The target is the PpiC domain of the foldase PrsA from Clostridium tetani: KPTFHAQHVLVKTEEEAKKVKARLDKGEDIKKIAKELSIDPSAKENSGDLGKAPYSSMVKPFADAIVKLNKGEISQPVKSQFGYHVIKLID

The starting binder is an antibody Fv: VH: QVQLVQSGAEVKKPGASVKVSCKASGYTFTLSYIHWVRQAPGQGLEWMGYINARDGKTNYHQNFKDRVTMTRDTSISTAYMELSRLRSDDTAVYYCARRPMSPAFERDESPWGQGTTVTVSS VL: DIVMSQSPSSLSASVGDRVTITCKSSQSIYDSKKGVNYLAWYQQKPGKSPKLLIYWADTRESGVPDRFSGSGSGTDFTLTISSLQPEDFATYYCQQDYNGITFGQGTKLEIK

Backbone model:
């Protein structure tokens, strides 16, 4: 059963997520963006770094997106019931 | 279903300690925080602190810092709150409450346990 | 600690009534960069544990009826129940988690 190490930024709208994606594609540090903009309550503590976790423990839209990413790749905005995730796969 | 089940009622004398357990089911225990909140008879809710179930790190409210210890045992998905040097004004219902560690993880429910009544009397 | 003050402390109302409960924080609990107010509302019935209704000031928890709504920003927040049902008679608490965690003193909603 695979595990993944991922980082993410969670925002309310797709437009906000597209802006986050653009900043990440330009090379901005995802931890800085997460502390600044992520509405994920954990971002205060982990700067958007979710750590290593089983694929099966992630919500389906997040899990489906992460299995398609290569190491270091940043996803398009991913919708969940909480808003829009922009995901970076660490390994 | 995400569920928290607490240990049963306790009657203690002043100066004693109490340890309340909170067993979790229906989700991955290590991907959550467990908060402890108490409610004295006829009173409102008072936050005591939390424990990060993954790494065991705690954050206690200053009013309890010297007397509370929160721990967990990941092998049985159980969190504990121990309050020492009990006084009569510690008489309350003690609740555990789950907070998911992130909206990225499955099971976003934030249930509370059923409560554990602790009565401190001489 | 950020002090959360609720008003009124209690009220009586009839089934079908529209009810508002207010909560005021001693300092702003709004994060302007994230666009989030760190305010939640809980419902507690006698002998039961609290149940989360609203988080981020205005977002309903899954399974909560749409007659419950939250509004406000900064320091002033309102919980509205648009048409009271028999099961809504309870005590309601606001809670902030902007800095530490504190609860309001509660508002008891009784049947008239």
């Amino acid at each position: 059963k695979p595990t993944f190490h991922a980082q993410h930024v969670l925002v309310k709208t797709e437009e906000e997520a597209k802006k986050v994606k653009a900043r990440l594609d330009k090379g901005e540090d995802i931890k800085k963006i997460a502390k600044e903009l992520s509405i994920d309550p954990s971002a205060k503590e982990n700067s958007g770094d979710l750590g290593k976790a089983p694929y099966s423990s992630m919500v389906k839209p997040f899990a489906d997106a992460i299995v398609k990413l290569n190491k270091g790749e940043i996803s398009q905005p991913v919708k969940s019931q909480f808003g829009y995730h922009v995901i970076k796969l660490i390994d | 279903q995400v569920q928290l089940v607490q240990s049963g009622a306790e009657v203690k004398k002043p100066g004693a300690s109490v340890k309340v357990s909170c067993k979790a089911s229906g989700y991955t225990f290590t991907l959550s925080y467990i908060h402890w909140v108490r409610q004295a008879p006829g009173q409102g809710l008072e936050w005591m602190g939390y424990i990060n179930a993954r790494d065991g790190k705690t954050n206690y409210h200053q009013n309890f810092k010297d007397r509370v210890t929160m721990t967990r045992d990941t092998s049985i998905s159980t969190a504990y709150m121990e309050l020492s040097r009990l006084r009569s004004d510690d008489t309350a219902v003690y609740y555990c409450a789950r907070r998911p560690m992130s909206p990225a993880f499955e099971r976003d429910e934030s249930p509370w346990g059923q409560g554990t009544t602790v009565t401190v009397s001489s | 600690d950020i002090v959360m003050s609720q008003s009124p402390s209690s009220l009586s109302a009839s089934v079908g009534d529209r009810v508002t409960i207010t909560c005021k924080s001693s300092q702003s609990i709004y994060d302007s960069k994230k666009g989030v107010n760190y305010l939640a509302w809980y419902q507690q019935k006698p002998g039961k544990s609290p149940k989360l209704l609203i988080y981020w000031a205005d977002t309903r928890e899954s399974g909560v009826p749409d007659r419950f709504s939250g509004s406000g920003s900064g320091t002033d927040f309102t919980l509205t129940i648009s048409s009271l049902q028999p099961e809504d008679f309870a005590t309601y608490y606001c809670q902030q988690d902007y800095n530490g965690i504190t609860f309001g003193q509660g508002t008891k909603l009784e049947i008239k």

Residues are numbered sequentially along each chain, not by an antibody scheme. Binder residues are marked heavy-chain or light-chain, and all others belong to the target. Every structure and every change in binding described here is predicted, not measured.

The site combines the nonpolar side chains of Leu10, Leu50, Ala53, Phe62 and Phe82 with two loop stretches, Ser38 to Ser42 and Met58 to Val59. CDR-H3 spans this surface, forming hydrogen bonds with Asp40, Ser42, Ser57, Val59 and Gln81, while heavy-chain Arg54 in CDR-H2 bonds to the Leu50 backbone. The light chain meets Glu36 to Ile39, Lys44 and Phe82. Each candidate is made from, and compared with, the best design so far, called the template.

## Candidate 1: heavy-chain Met101Ile

Heavy-chain Met101Ile, in CDR-H3, leaves predicted binding about the same, and methionine stays in the template. Both residues form a hydrogen bond to Ser42 through their backbone, an interaction that does not call on the side chain directly.

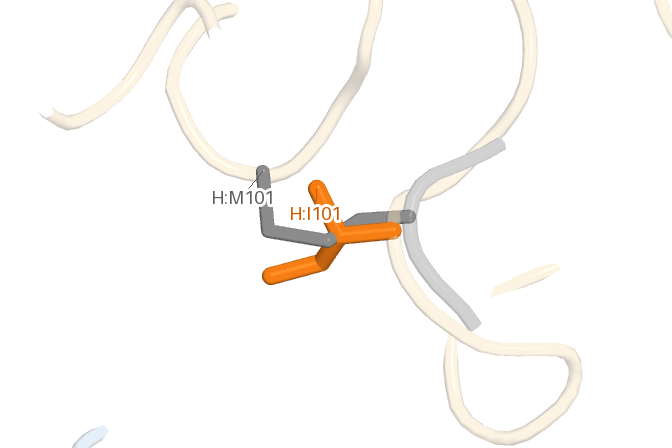
Heavy-chain Met101Ile, with the old side chain in gray and the new one in orange; target residues, blue in the close-ups, are too distant to appear here. These views use one predicted model apiece and draw its polar contacts as dashes; the description keeps to bonds found in a majority of the models.

## Candidate 2: heavy-chain Leu31Phe

With heavy-chain Leu31Phe, in CDR-H1, predicted binding is weaker. Leucine only grazes Ser57, whereas the phenyl ring lies against Ala53, Pro54 and Ser57. The broader contact does not explain the loss, and leucine is kept.

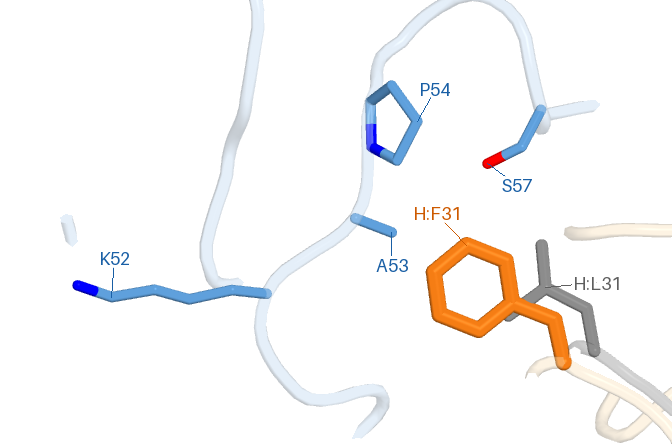
Heavy-chain Leu31Phe beside target Lys52, Ala53, Pro54 and Ser57.

## Candidate 3: heavy-chain Ala104Lys

Heavy-chain Ala104Lys, in CDR-H3, makes predicted binding much weaker and is discarded. Alanine rests against Phe62 while its backbone pairs with that of Val59. The lysine variant cannot be placed on the target reliably, so its contacts are unknown. A long, charged side chain plausibly fits badly in a nonpolar spot that suits a methyl group.

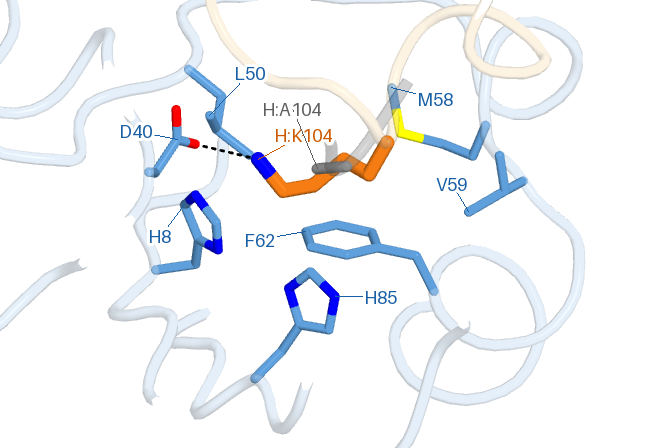
Heavy-chain Ala104Lys with target residues including Leu50, Met58, Val59 and Phe62.

## Candidate 4: light-chain Val36Trp

For light-chain Val36Trp, in CDR-L1, predicted binding is weaker, so valine remains. Either side chain sits against Ile39. The much larger indole finds no additional partner, which suggests that a compact aliphatic group is already a good match for this isoleucine.

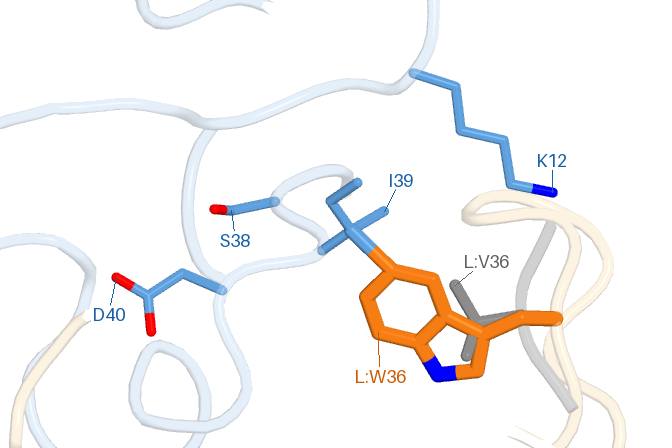
Light-chain Val36Trp near target Lys12, Ser38, Ile39 and Asp40.

## Candidate 5: heavy-chain Ser102Thr

The CDR-H3 change heavy-chain Ser102Thr weakens predicted binding and is not adopted. Threonine keeps the hydrogen bond that serine makes to Asp40, adds one to His8 and touches Leu50. These contacts do not account for the result, although a branched side chain may be harder to accommodate at this point in the loop.

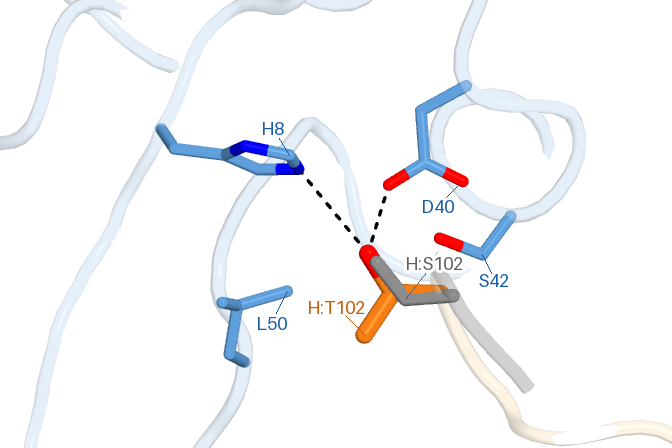
Heavy-chain Ser102Thr among target His8, Asp40, Ser42 and Leu50.

## Candidate 6: heavy-chain Phe105Asn

After heavy-chain Phe105Asn, in CDR-H3, predicted binding is much weaker. Phenylalanine covers Leu50 and Ala53, but asparagine leaves them and merely brushes Ser57 and Met58. Heavy-chain Pro103 also loses contact with Pro41, and a new hydrogen bond from heavy-chain Tyr50 to Glu45 does not compensate. A small polar amide is probably a poor substitute for a ring on this hydrophobic patch. Phenylalanine is retained.

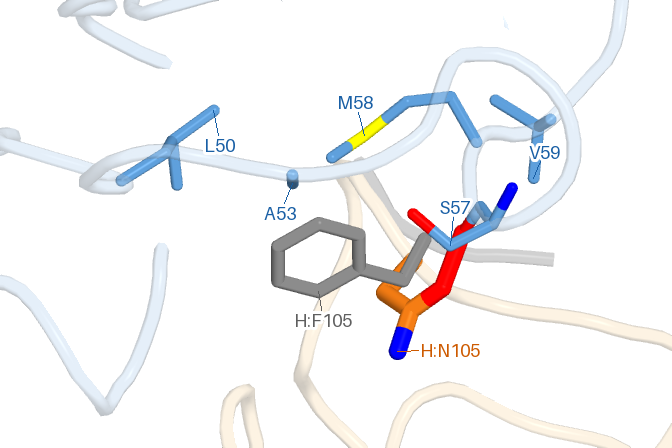
Heavy-chain Phe105Asn with target Leu50, Ala53, Ser57, Met58 and Val59.

## Candidate 7: light-chain Lys34Ser

Light-chain Lys34Ser, in CDR-L1, gives weaker predicted binding and is set aside. Lysine runs along Glu36, Leu37 and Ser38, where a helix gives way to a loop, and bonds to the Ser38 backbone. Serine contacts only Ile39, apparently lacking the reach to replace either the packing or the hydrogen bond.

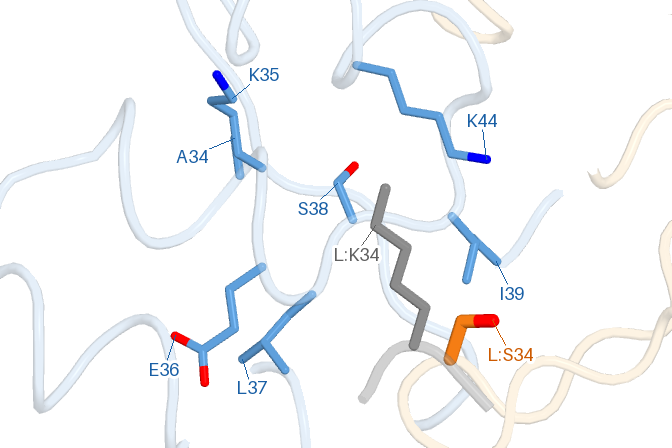
Light-chain Lys34Ser alongside target Ala34 to Ile39 and Lys44.

## Candidate 8: heavy-chain Leu31Arg

With heavy-chain Leu31Arg, predicted binding is much weaker, and the template is unchanged. Arginine trades leucine's faint contact with Ser57 for a hydrogen bond to the Lys52 backbone. Elsewhere, heavy-chain Met101 gains a backbone pairing with Ser42 and light-chain Asp58 a salt bridge with Lys12, but heavy-chain Arg54 loses its bond to the Leu50 backbone. That loss may contribute. Since phenylalanine is also unfavorable without it, larger side chains may generally suit this position poorly.

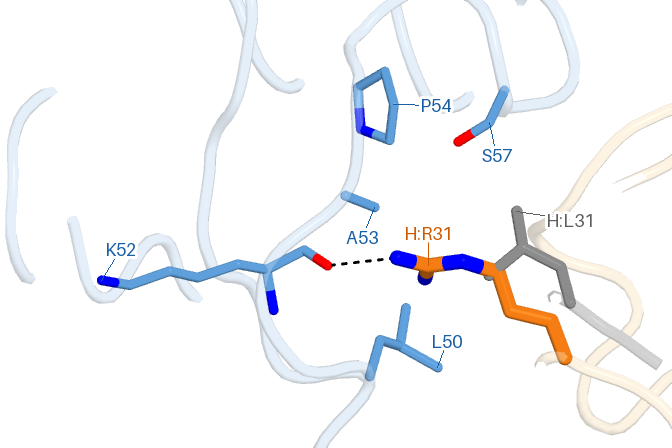
Heavy-chain Leu31Arg near target Leu50, Lys52, Ala53, Pro54 and Ser57.

## Candidate 9: heavy-chain Ala104Tyr

Heavy-chain Ala104Tyr weakens predicted binding, so alanine stays. Tyrosine lies against Leu50 and Met58, giving up the Val59 backbone pairing and the Phe62 contact. Its neighbors are affected too: heavy-chain Ser102 loses its bond to Asp40, and heavy-chain Pro103 leaves Leu10 and Pro41, although heavy-chain Tyr50 now touches Glu45. Taken with the lysine result, this suggests that a large residue here keeps CDR-H3 from seating.

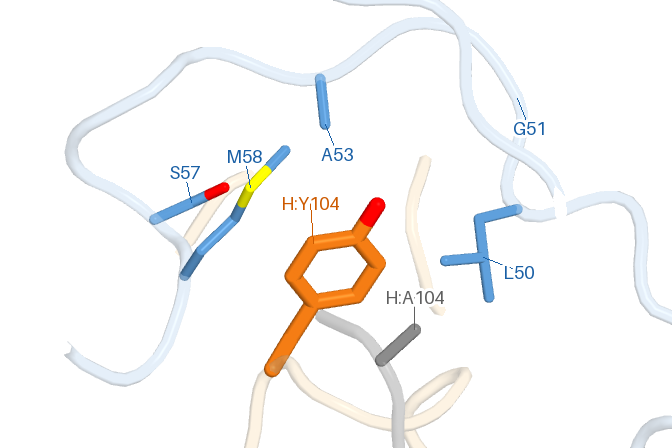
Heavy-chain Ala104Tyr, with the old binder superposed on the new pose, beside target Leu50, Gly51, Ala53, Ser57 and Met58.

## Candidate 10: heavy-chain Ser102Tyr

For heavy-chain Ser102Tyr, predicted binding is weaker. The ring reaches Leu10, Asp40, Pro41 and Phe82, and the hydrogen bond to Asp40 now comes from the backbone. Heavy-chain Tyr50 gains a bond to Glu45, but heavy-chain Arg54 loses its bond to Leu50. Heavy-chain Met101 touches Ser42 instead of bonding to it, and heavy-chain Pro103 exchanges Leu10 for His8. As with threonine, the extra bulk seems to cost more than it brings, and serine is kept.

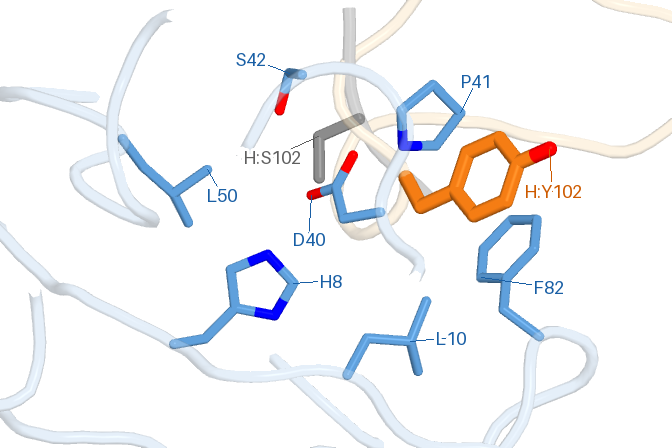
Heavy-chain Ser102Tyr with target residues including Leu10, Asp40, Pro41 and Phe82.

## Candidate 11: heavy-chain Met101Leu

Heavy-chain Met101Leu makes predicted binding stronger, and this candidate becomes the template. The backbone hydrogen bond to Ser42 is unchanged, so the contacts offer no explanation. Leucine's shape may support the loop in a way that flexible methionine and beta-branched isoleucine do not.

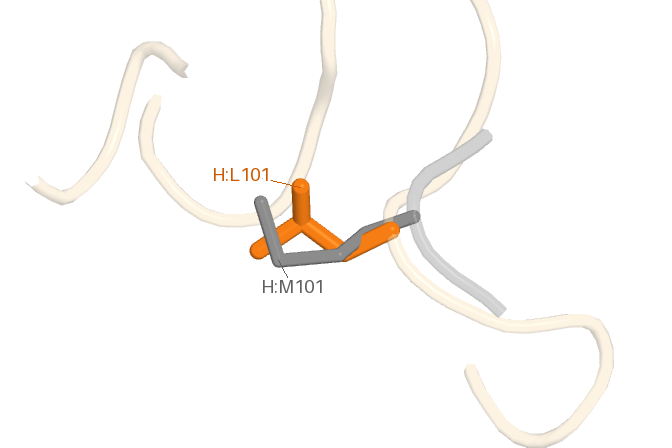
Heavy-chain Met101Leu, with no target residue near enough to be drawn.

## Candidate 12: heavy-chain Glu106Lys

With heavy-chain Glu106Lys, in CDR-H3, predicted binding is stronger, and the change is carried forward. Lysine preserves glutamate's backbone pairing and packing with Ser57, and adds contact with Met58 and a hydrogen bond to the Ser56 backbone. Heavy-chain Arg107 also comes to rest on Phe82. The gain may arise because an ammonium group, unlike a carboxylate, can donate to a backbone carbonyl, while the longer aliphatic stem offers more surface for packing.

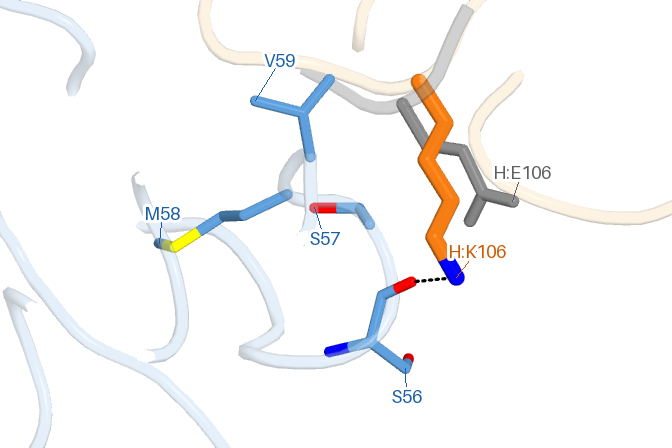
Heavy-chain Glu106Lys beside target Ser56, Ser57, Met58 and Val59.

## Candidate 13: heavy-chain Pro103His

The CDR-H3 change heavy-chain Pro103His strengthens predicted binding and joins the template. Histidine keeps proline's contacts with Leu10, Pro41 and Phe82, and replaces packing against Asp40 with a hydrogen bond from its backbone. Proline has no amide hydrogen to donate, so supplying one is a likely source of the gain. Further away, heavy-chain Tyr33 meets Glu45, heavy-chain Arg54 bonds to the Lys52 backbone, and heavy-chain Leu101 pairs its backbone with that of Ser42.

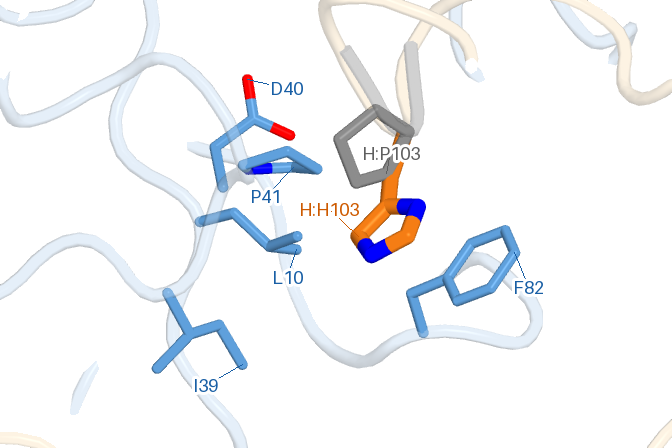
Heavy-chain Pro103His among target Leu10, Ile39, Asp40, Pro41 and Phe82.

## Candidate 14: light-chain Val36Trp

Light-chain Val36Trp, repeated on the current template, again gives weaker predicted binding and is dropped. Valine now touches both Lys12 and Ile39, and tryptophan only Ile39. Because the earlier attempt has no Lys12 contact to lose, a poor fit of the bulky ring is the likelier common cause.

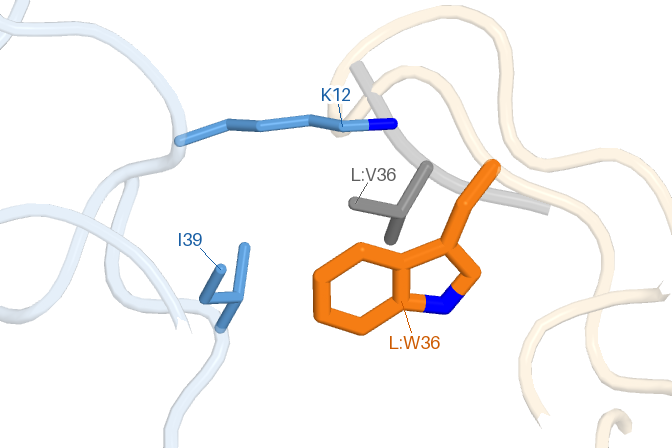
Light-chain Val36Trp next to target Lys12 and Ile39.

## Candidate 15: heavy-chain Pro100Asn

After heavy-chain Pro100Asn, in CDR-H3, predicted binding is essentially unchanged, and proline remains. Both residues make only glancing contact with Pro41. Heavy-chain Leu101 gains packing against Ser42 while heavy-chain Leu31 loses it against Ala53, shifts that may be minor or may offset each other.

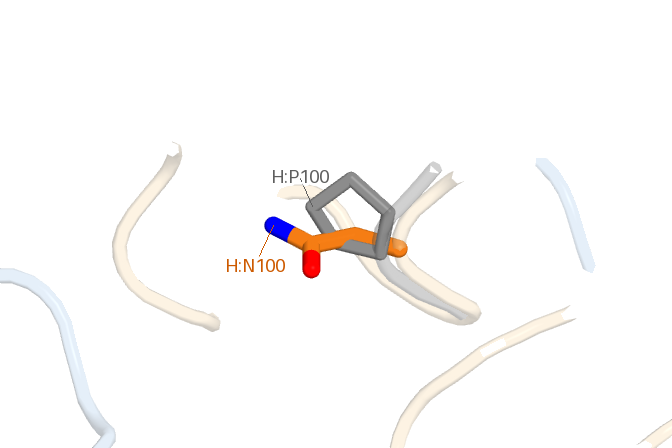
Heavy-chain Pro100Asn, with no target residue within drawing distance.

## Candidate 16: heavy-chain Pro100Trp

Heavy-chain Pro100Trp makes predicted binding weaker and is not kept. Despite its size, tryptophan hardly reaches Pro41, just like proline, and the only addition is contact between heavy-chain Phe105 and Ser57. The contacts leave the loss unexplained, though the indole could crowd the binder's own loop.

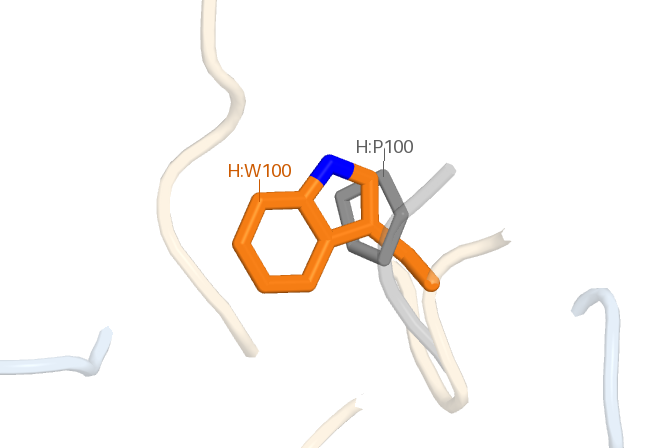
Heavy-chain Pro100Trp, with no target residue close enough to show.

## Candidate 17: heavy-chain His103Phe

With heavy-chain His103Phe, predicted binding is about the same, so histidine is retained. Each ring contacts Leu10, Pro41 and Phe82, and each backbone bonds to Asp40. This suggests that the advantage over proline lies in what they share, a free backbone amide and a flat ring, rather than in the imidazole nitrogens.

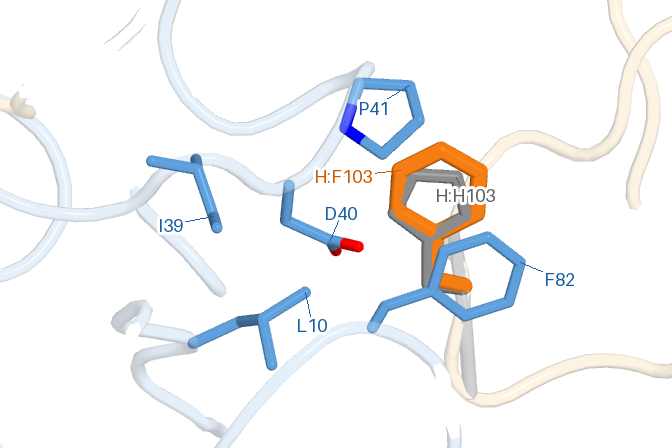
Heavy-chain His103Phe among target Leu10, Ile39, Asp40, Pro41 and Phe82.

## Final design and target preferences

The best design overall carries heavy-chain Met101Leu + Pro103His + Glu106Lys: VH: QVQLVQSGAEVKKPGASVKVSCKASGYTFTLSYIHWVRQAPGQGLEWMGYINARDGKTNYHQNFKDRVTMTRDTSISTAYMELSRLRSDDTAVYYCARRPLSHAFKRDESPWGQGTTVTVSS VL: DIVMSQSPSSLSASVGDRVTITCKSSQSIYDSKKGVNYLAWYQQKPGKSPKLLIYWADTRESGVPDRFSGSGSGTDFTLTISSLQPEDFATYYCQQDYNGITFGQGTKLEIK

Its predicted binding is much stronger than that of the starting Fv, and its interface is modelled with confidence.

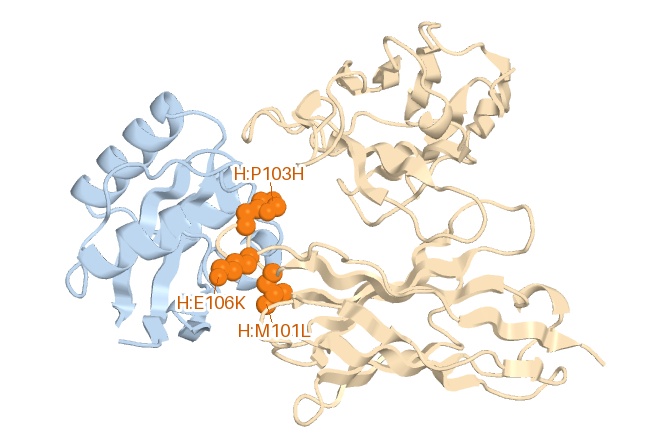
The final complex, with the target in pale blue, the binder in pale orange and the side chains that differ from the start as orange spheres.

The predictions favor an interface carried by heavy-chain positions 101 to 106, whose backbone bonds to Asp40, Ser42, Ser57 and Val59. In this heavy-chain stretch they prefer leucine at 101, a small serine at 102 to bond with Asp40 and His8, and histidine or phenylalanine at 103 against Leu10, Pro41 and Phe82. The pattern continues with a small alanine at 104 beside Phe62, a hydrophobic ring at 105 over Leu50 and Ala53, and lysine at 106 reaching the Ser56 backbone.

Around this core, the models favor the long light-chain Lys34 at Ser38, the compact light-chain Val36 at Ile39, and heavy-chain Leu31 over larger replacements. Heavy-chain Tyr33, Tyr50 and Arg54 supply further hydrogen bonds, although no candidate tests them directly.

The predictions argue against shortening heavy-chain Phe105 or light-chain Lys34 to a small polar residue, and against large side chains at heavy-chain 31, 100, 102 and 104 or light-chain 36. At heavy-chain 102, even an extra methyl group is disfavored. Added contact alone is a poor guide on this target: the changes that strengthen predicted binding all keep the existing backbone hydrogen bonds of CDR-H3 in place.